Mutating a nanobody against NrdI

The target is the NrdI protein, with this sequence: MKIVYFSLTGQTRRFVKKLDLDSYEVTETNPFYRIEEDYVVVAPTYDIEVTELINDFIEYSDNQMHLKGVAGGGNLNFANLFVFTAKDLAKKYNVPMLFAFEFSGTDLDVINFKKEVDKLEHNKNS

The starting nanobody, numbered sequentially along the chain like the target, is: QVQLVESGGGLVQPGRSLRLSCAASGYDISIYAMAWYRQAPGKQRELVASISSSGYTYYADSVKGRFTISRDNGKNTVYLQMNSLKPEDTAVYYCNVGNNKYWGQGTQVTVSS

In silico complex, binder last:
Amino acid sequence: MKIVYFSLTGQTRRFVKKLDLDSYEVTETNPFYRIEEDYVVVAPTYDIEVTELINDFIEYSDNQMHLKGVAGGGNLNFANLFVFTAKDLAKKYNVPMLFAFEFSGTDLDVINFKKEVDKLEHNKNS
Amino acid sequence: QVQLVESGGGLVQPGRSLRLSCAASGYDISIYAMAWYRQAPGKQRELVASISSSGYTYYADSVKGRFTISRDNGKNTVYLQMNSLKPEDTAVYYCNVGNNKYWGQGTQVTVSS
């Protein structure tokens, strides 16, 4: 399972680096990359311009067929809008919302996220 | 209830052109990626072209420069313009919404040598 992410302020990048998993960072210069393996997206909570780059990656070639879930980083001070970017992505592409964390995540968040990814890989065998 | 209906297939000589259409109903193509796949007898279904919701296109190497995917969101329709057709392009062509959920019935394209 590959980790595809976008990071504006570095918070999401720090979380993904803690996972120590194979990863791909979406930037303005590289959203049009065809992925050949199953992946999950980790997205920060920001405005439409950030979402468009993630949409461009998912919608390139047949990348959407390999998307297995979405996770989000956010701030609980947003209340009902907590991790809304990730929630919107999960709804649009009809995949599970796997996990939510604040800022760059805790060590417990890293452990729990890896458990969610493992569940996806196990269910794929069912 | 989502339906995708392909049309415009037929029998043509090599070097000629066809334009395929995919009319969608019950589904707003303006917010989703759209794709054309093809399947020749005895082969796996393969991606031919895709167009993102923002209009960015992808083409398989075998059709690049000859085929053009486009969309008309006002008509809820996706097109595949196929120029300089070759016998190797003979297949059933399928419209798809970027996932494994919604497929059309397919339209036959036959390029006779």
């Amino acid at each position: 399972m590959k980790i595809v992410y976008f990071s504006l302020t570095g918070q999401t990048r720090r979380f993904v680096k803690k996972l120590d998993l194979d990863s791909y960072e979406v930037t303005e210069t590289n959203p049009f990359y065809r992925i050949e393996e199953d992946y999950v997206v980790v997205a920060p909570t920001y405005d439409i311009e950030v979402t468009e780059l993630i949409n461009d990656f998912i919608e390139y070639s047949d990348n959407q067929m390999h998307l297995k879930g979405v996770a989000g980083g956010g701030n609980l001070n947003f209340a009902n809008l907590f991790v809304f970017t990730a929630k919107d992505l999960a709804k649009k592409y009809n995949v599970p919302m796997l996990f939510a964390f604040e800022f760059s995540g805790t060590d417990l968040d890293v452990i729990n996220f890896k458990k969610e990814v493992d569940k996806l890989e196990h269910n794929k065998n069912s | 209830q989502v339906q995708l209906v392909e049309s415009g297939g037929g029998l043509v000589q090599p070097g000629r052109s066809l334009r395929l259409s995919c009319a969608a109903s019950g589904y707003d193509i303006s917010i989703y990626a759209m794709a054309w796949y093809r399947q020749a007898p005895g082969k796996q279904r393969e991606l031919v072209a895709s167009i993102s919701s923002s209009g960015y296109t992808y083409y398989a190497d075998s059709v690049k420069g000859r085929f053009t995917i486009s969309r008309d969101n006002g008509k809820n329709t996706v097109y595949l313009q196929m120029n300089s057709l070759k016998p190797e392009d003979t297949a059933v062509y399928y419209c798809n919404v970027g996932n494994n959920k919604y497929w059309g019935q397919g339209t036959q394209v036959t390029v006779s040598s």

All structures and changes in binding described here are predicted by computation rather than measured.

The first trial combines Ser53Lys in CDR2 with Asn100Tyr and Lys101Thr in CDR3, and is computed to be highly unfavorable. In the starting design, Ser53 hydrogen-bonds to the target's Glu59 through both backbone and side chain, Asn100 rests against the target's Met65, and Lys101 only grazes the target's Asn94. The variant has no reliable bound structure, and no one mutation can be blamed. The starting design remains the reference, the best so far.

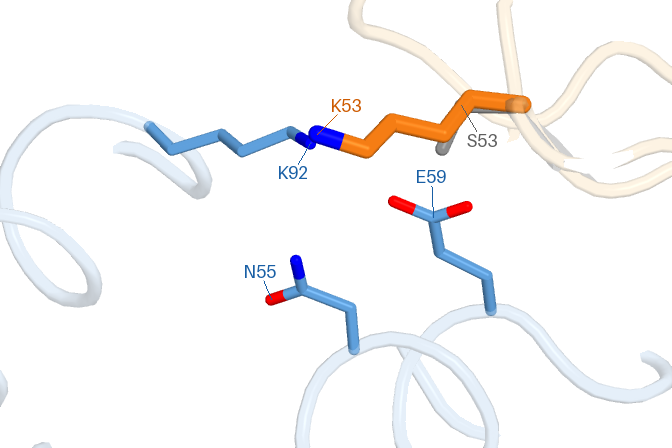
Ser53Lys overlaid on the reference pose near the target's Asn55, Glu59 and Lys92, with the old side chain gray, the new one orange and target residues blue. The close-ups each come from a single predicted structure, whose polar contacts are dashed; the text follows the consensus of the predictions, so the two can differ.

Ser54Leu, in CDR2, is expected to give a much weaker binder. The serine hydrogen-bonds to the target's Asp56, and with leucine the nanobody cannot be placed with confidence. A likely reason is that a nonpolar side chain leaves the carboxylate without its partner.

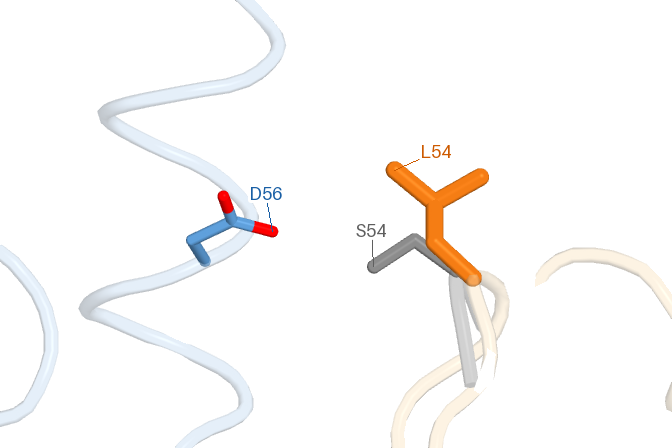
Ser54Leu overlaid on the reference pose, with the target's Asp56.

Asn99Arg, in CDR3, is computed to be strongly unfavorable. The asparagine only brushes the target's Gln64 and Met65, yet the arginine variant has no dependable binding position. Such light contacts do not explain the loss.

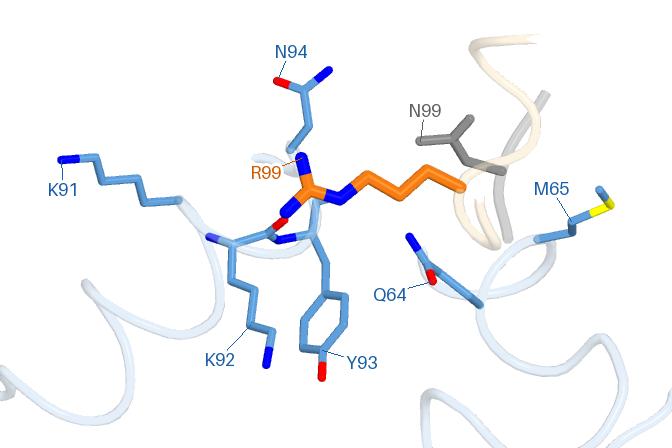
Asn99Arg overlaid on the reference pose, with the target's Gln64, Met65 and Lys91 through Asn94.

With Asn100Asp, the nanobody is expected to be a stronger binder, and this becomes the reference. The aspartate makes less contact with the target's Met65 than the asparagine does, while the backbone of the binder's Gly98 gains a hydrogen bond to the target's Gln64. The benefit may come from a shift in how CDR3 sits.

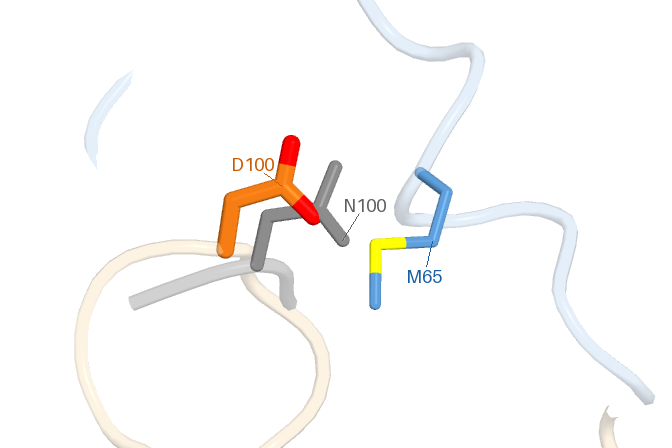
Asn100Asp, with the target's Met65.

Ser50Ile, at the start of CDR2, is computed to be very unfavorable. Ser50 hydrogen-bonds to the backbone of the target's Ser61. Isoleucine is larger and lacks the hydroxyl, which may be why no convincing complex is found.

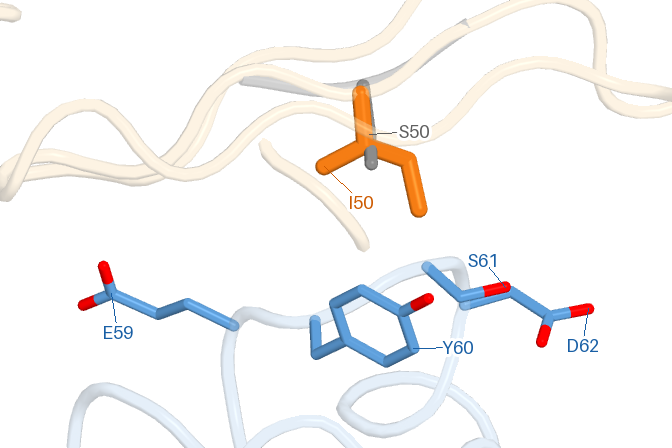
Ser50Ile overlaid on the reference pose, with the target's Glu59 through Asp62.

The next trial joins Ile31Tyr and Ala33Gly in CDR1 to Gly98Phe in CDR3, and the result is expected to be a far weaker binder. In the reference, the backbones of Ile31 and Gly98 hydrogen-bond to the target's Lys92 and Gln64 respectively, and Ala33 lies against the target's Glu59. The variant's position is too uncertain to show which mutation does the damage.

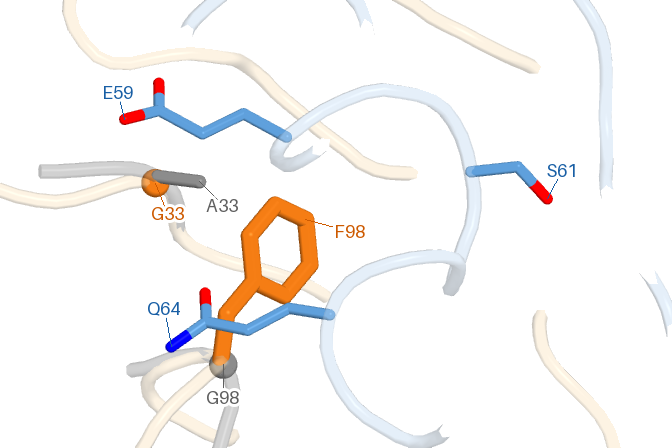
Gly98Phe and Ala33Gly, with the target's Glu59, Ser61 and Gln64.

Ala33His is computed to be markedly unfavorable. The alanine's methyl group already reaches the target's Glu59, and the histidine variant has no well-defined placement. There is probably too little room for a ring here.

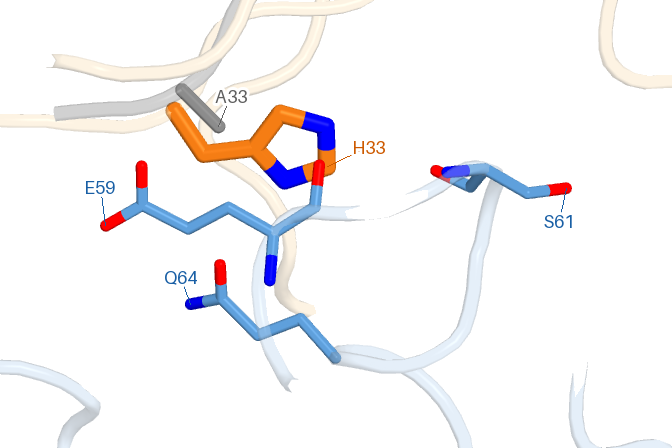
Ala33His, with the target's Glu59, Ser61 and Gln64.

Ile31Tyr together with Ser52Thr and Thr57Pro, both in CDR2, is computed to be favorable, and all three mutations enter the reference. Tyr31 keeps the backbone hydrogen bond to the target's Lys92. Thr52, with its extra methyl group, sits against the target's Glu59, which the serine hardly reaches. Pro57 lightly touches the target's Tyr60, where the threonine has no lasting contact. Closer packing and a stiffer loop are both plausible causes, but this trial cannot divide the credit.

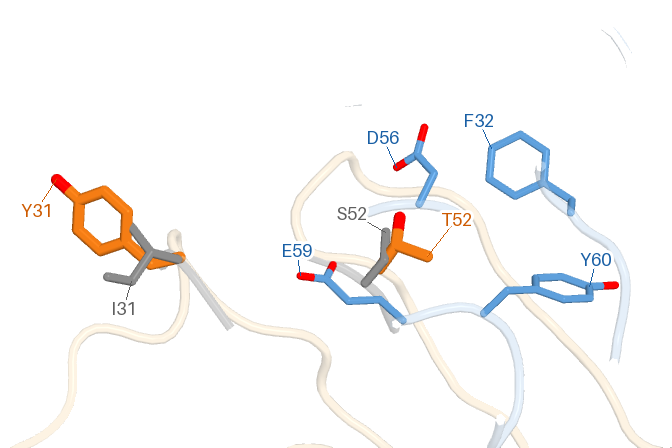
Ile31Tyr and Ser52Thr, with the target's Phe32, Asp56, Glu59 and Tyr60.

The Ser50Phe variant is expected to be a much weaker binder. Like isoleucine, phenylalanine cannot supply the serine's hydrogen bond to the backbone of the target's Ser61, and again no trustworthy complex emerges. The two results suggest a need for a small polar residue, although they do not separate size from polarity.

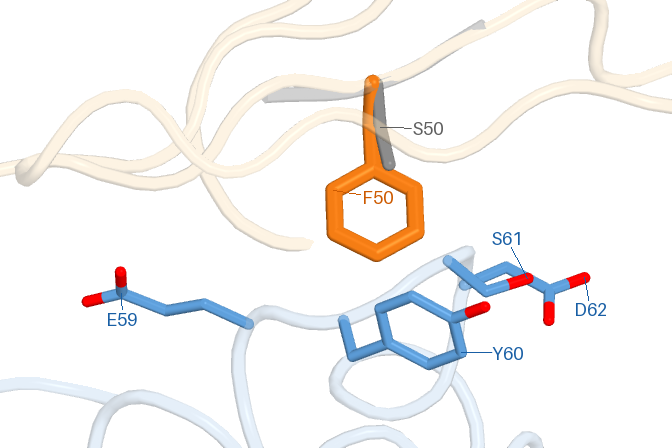
Ser50Phe overlaid on the reference pose, with the target's Glu59 through Asp62.

Asp100Val is computed to be unfavorable. In the current reference the aspartate lies against the target's Met65, and valine does the same, so the contacts do not account for the difference. Aspartate now ranks above both asparagine and valine, perhaps because of its charge or its effect on the loop's shape.

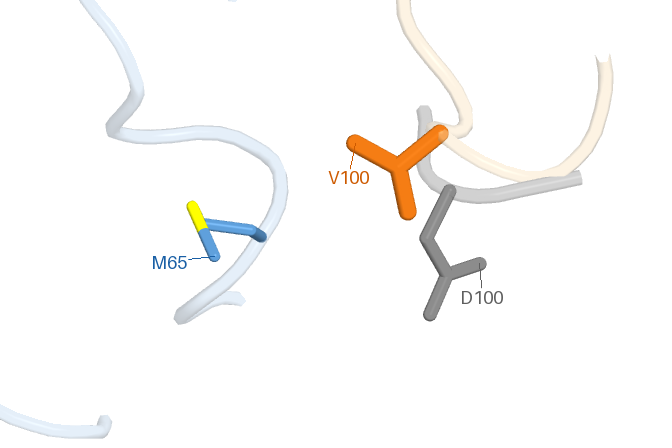
Asp100Val, with the target's Met65.

Ala33Gly, this time alone, is expected to make a stronger binder and is carried into the reference. Removing the methyl group leaves only a faint contact with the target's Glu59, which may give that glutamate room to settle against CDR2. Since Tyr31 and Gly33 now appear together in an improved design, suspicion for the loss in their earlier trial falls on Gly98Phe, though the background differs.

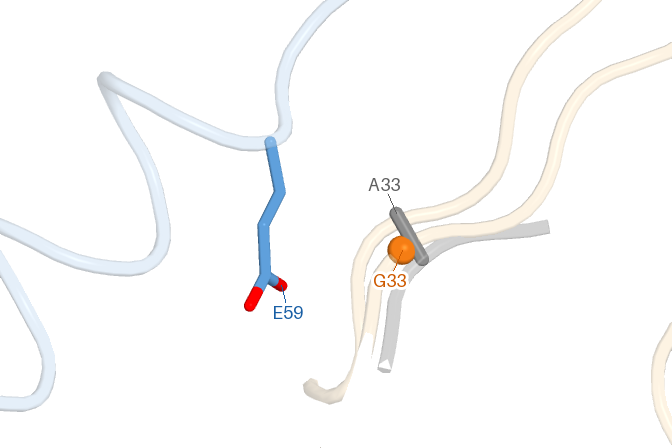
Ala33Gly, with the target's Glu59.

Asn99Arg, repeated on the new reference, is computed to be unfavorable, though less severely than before. The arginine trades the asparagine's light contact with the target's Gln64 and Met65 for a hydrogen bond to the backbone of the target's Lys92. That bond brings no net gain, possibly because it puts a positive charge near the target's Lys91 and Lys92.

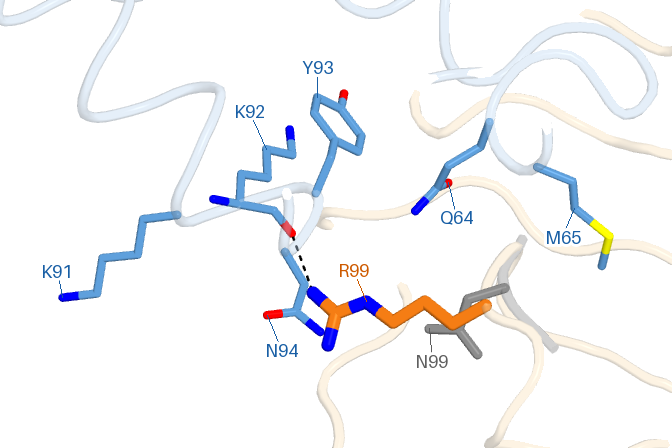
Asn99Arg, with the target's Gln64, Met65 and Lys91 through Asn94.

Ser54Arg is computed to be roughly neutral, so the reference keeps its serine. In place of the hydrogen bond to the target's Asp56, arginine forms salt bridges to Asp56 and the target's Glu52, and also leans on Glu52. Set beside the leucine result, this suggests that the position needs a hydrogen-bond donor for an acidic patch. The cost of desolvating and ordering a long charged side chain may cancel the extra interactions.

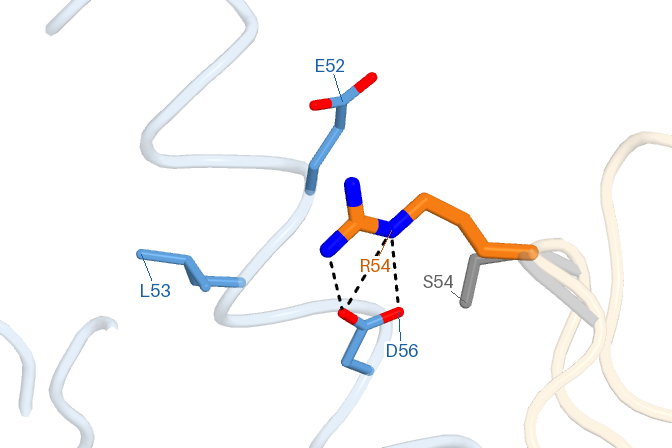
Ser54Arg, with the target's Glu52, Leu53 and Asp56.

Gly33Asn is expected to yield a far weaker binder. Where glycine scarcely meets the target's Glu59, asparagine presses against it and hydrogen-bonds to its backbone. The binder's Gly98 also regains its backbone hydrogen bond to the target's Gln64, which the current reference lacks. The added contacts do not explain the loss, but crowding would fit the whole series: glycine does better than alanine, while asparagine and histidine do poorly.

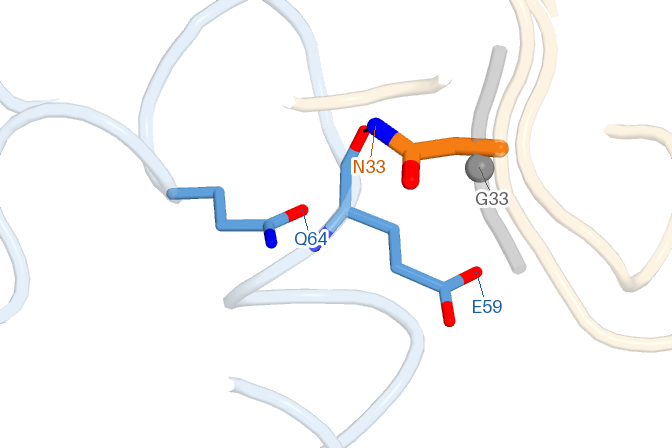
Gly33Asn, with the target's Glu59 and Gln64.

Pro57Phe and Tyr58Trp in CDR2, combined with Gly98Ile, are computed to be strongly unfavorable. Phe57, like the proline, only skims the target's Tyr60. Trp58 still lies against the target's Arg34, Tyr60 and Ser61 but loses the tyrosine's hydrogen bond to Arg34. Ile98 contacts the target's Glu59 and Gln64, whereas glycine is only loosely near Gln64 and Met65.

Other binder residues change partners too. Thr52 and Tyr56 gain contact with the target's Asp56, including a hydrogen bond from Thr52, while Ser50 loses its packing against the target's Ser61 and Tyr56 leaves the target's Tyr60. The added bulk appears to displace CDR2, but no single mutation is isolated as the cause.

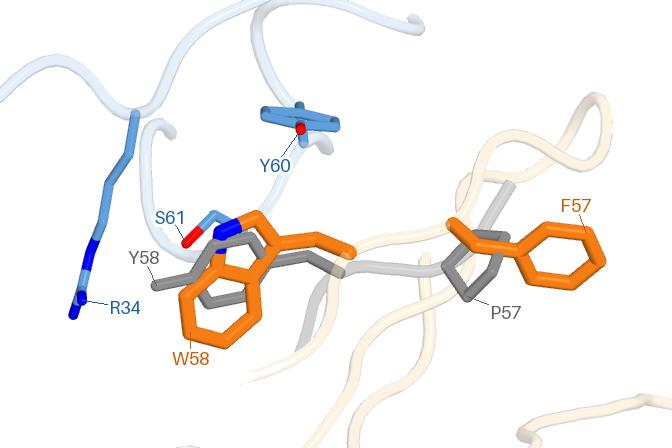
Tyr58Trp and Pro57Phe, with the target's Arg34, Tyr60 and Ser61.

The reversion Tyr31Ile is expected to leave binding about the same, and Tyr31 stays. Both residues hydrogen-bond to the target's Lys92 through the backbone, which probably explains why the swap matters little. By inference, the earlier gain from three mutations owes more to Ser52Thr, Thr57Pro or both.

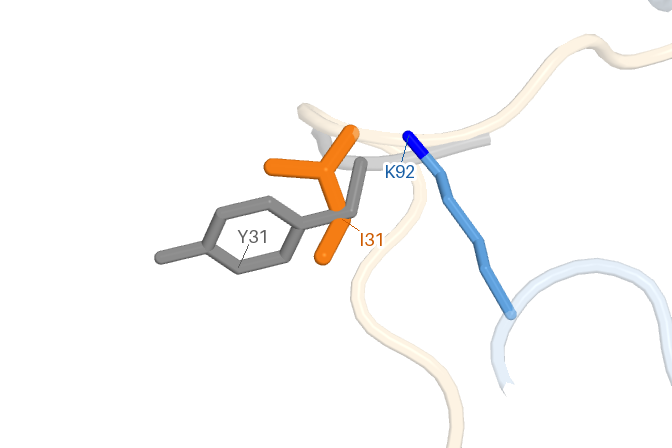
Tyr31Ile, with the target's Lys92.

The best design overall carries Ile31Tyr, Ala33Gly, Ser52Thr, Thr57Pro and Asn100Asp. It is expected to be a much stronger binder than the starting nanobody, and its interface is modelled with confidence. Its sequence is: QVQLVESGGGLVQPGRSLRLSCAASGYDISYYGMAWYRQAPGKQRELVASITSSGYPYYADSVKGRFTISRDNGKNTVYLQMNSLKPEDTAVYYCNVGNDKYWGQGTQVTVSS

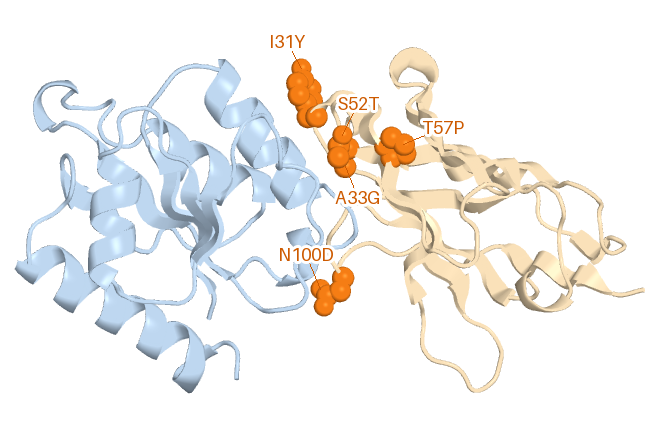
The whole final complex, with the target pale blue, the binder pale orange and the side chains that differ from the start as orange spheres.

The predictions favor an interface carried mainly by CDR2, with small hydroxyl-bearing residues facing a polar, acidic surface. The binder's Ser50 bonds to the backbone of the target's Ser61, Thr52 and Ser53 engage the target's Glu59, and position 54 needs a donor for the target's Asp56, with serine and arginine serving about equally. Aromatic residues complete the patch: the binder's Tyr56 covers the target's Phe32 and Tyr60, and Tyr58 lies along the target's Arg34, Tyr60 and Ser61, hydrogen-bonding to Arg34. Framework Leu47 meets the target's Ser61 and Asp62, while CDR1 holds the target's Lys92 through the backbone of residue 31 and packing by Tyr32.

Elsewhere on the binder, the predictions favor glycine at 33, aspartate at 100, and proline at 57 paired with Thr52. They argue against large nonpolar residues at 50 and 54, added bulk at 33 and arginine at 99. Bulk at 98 is also suspect, although it is tested only alongside other mutations. On this target, room around Glu59 and intact polar contacts appear to count for more in predicted binding than additional contacts do.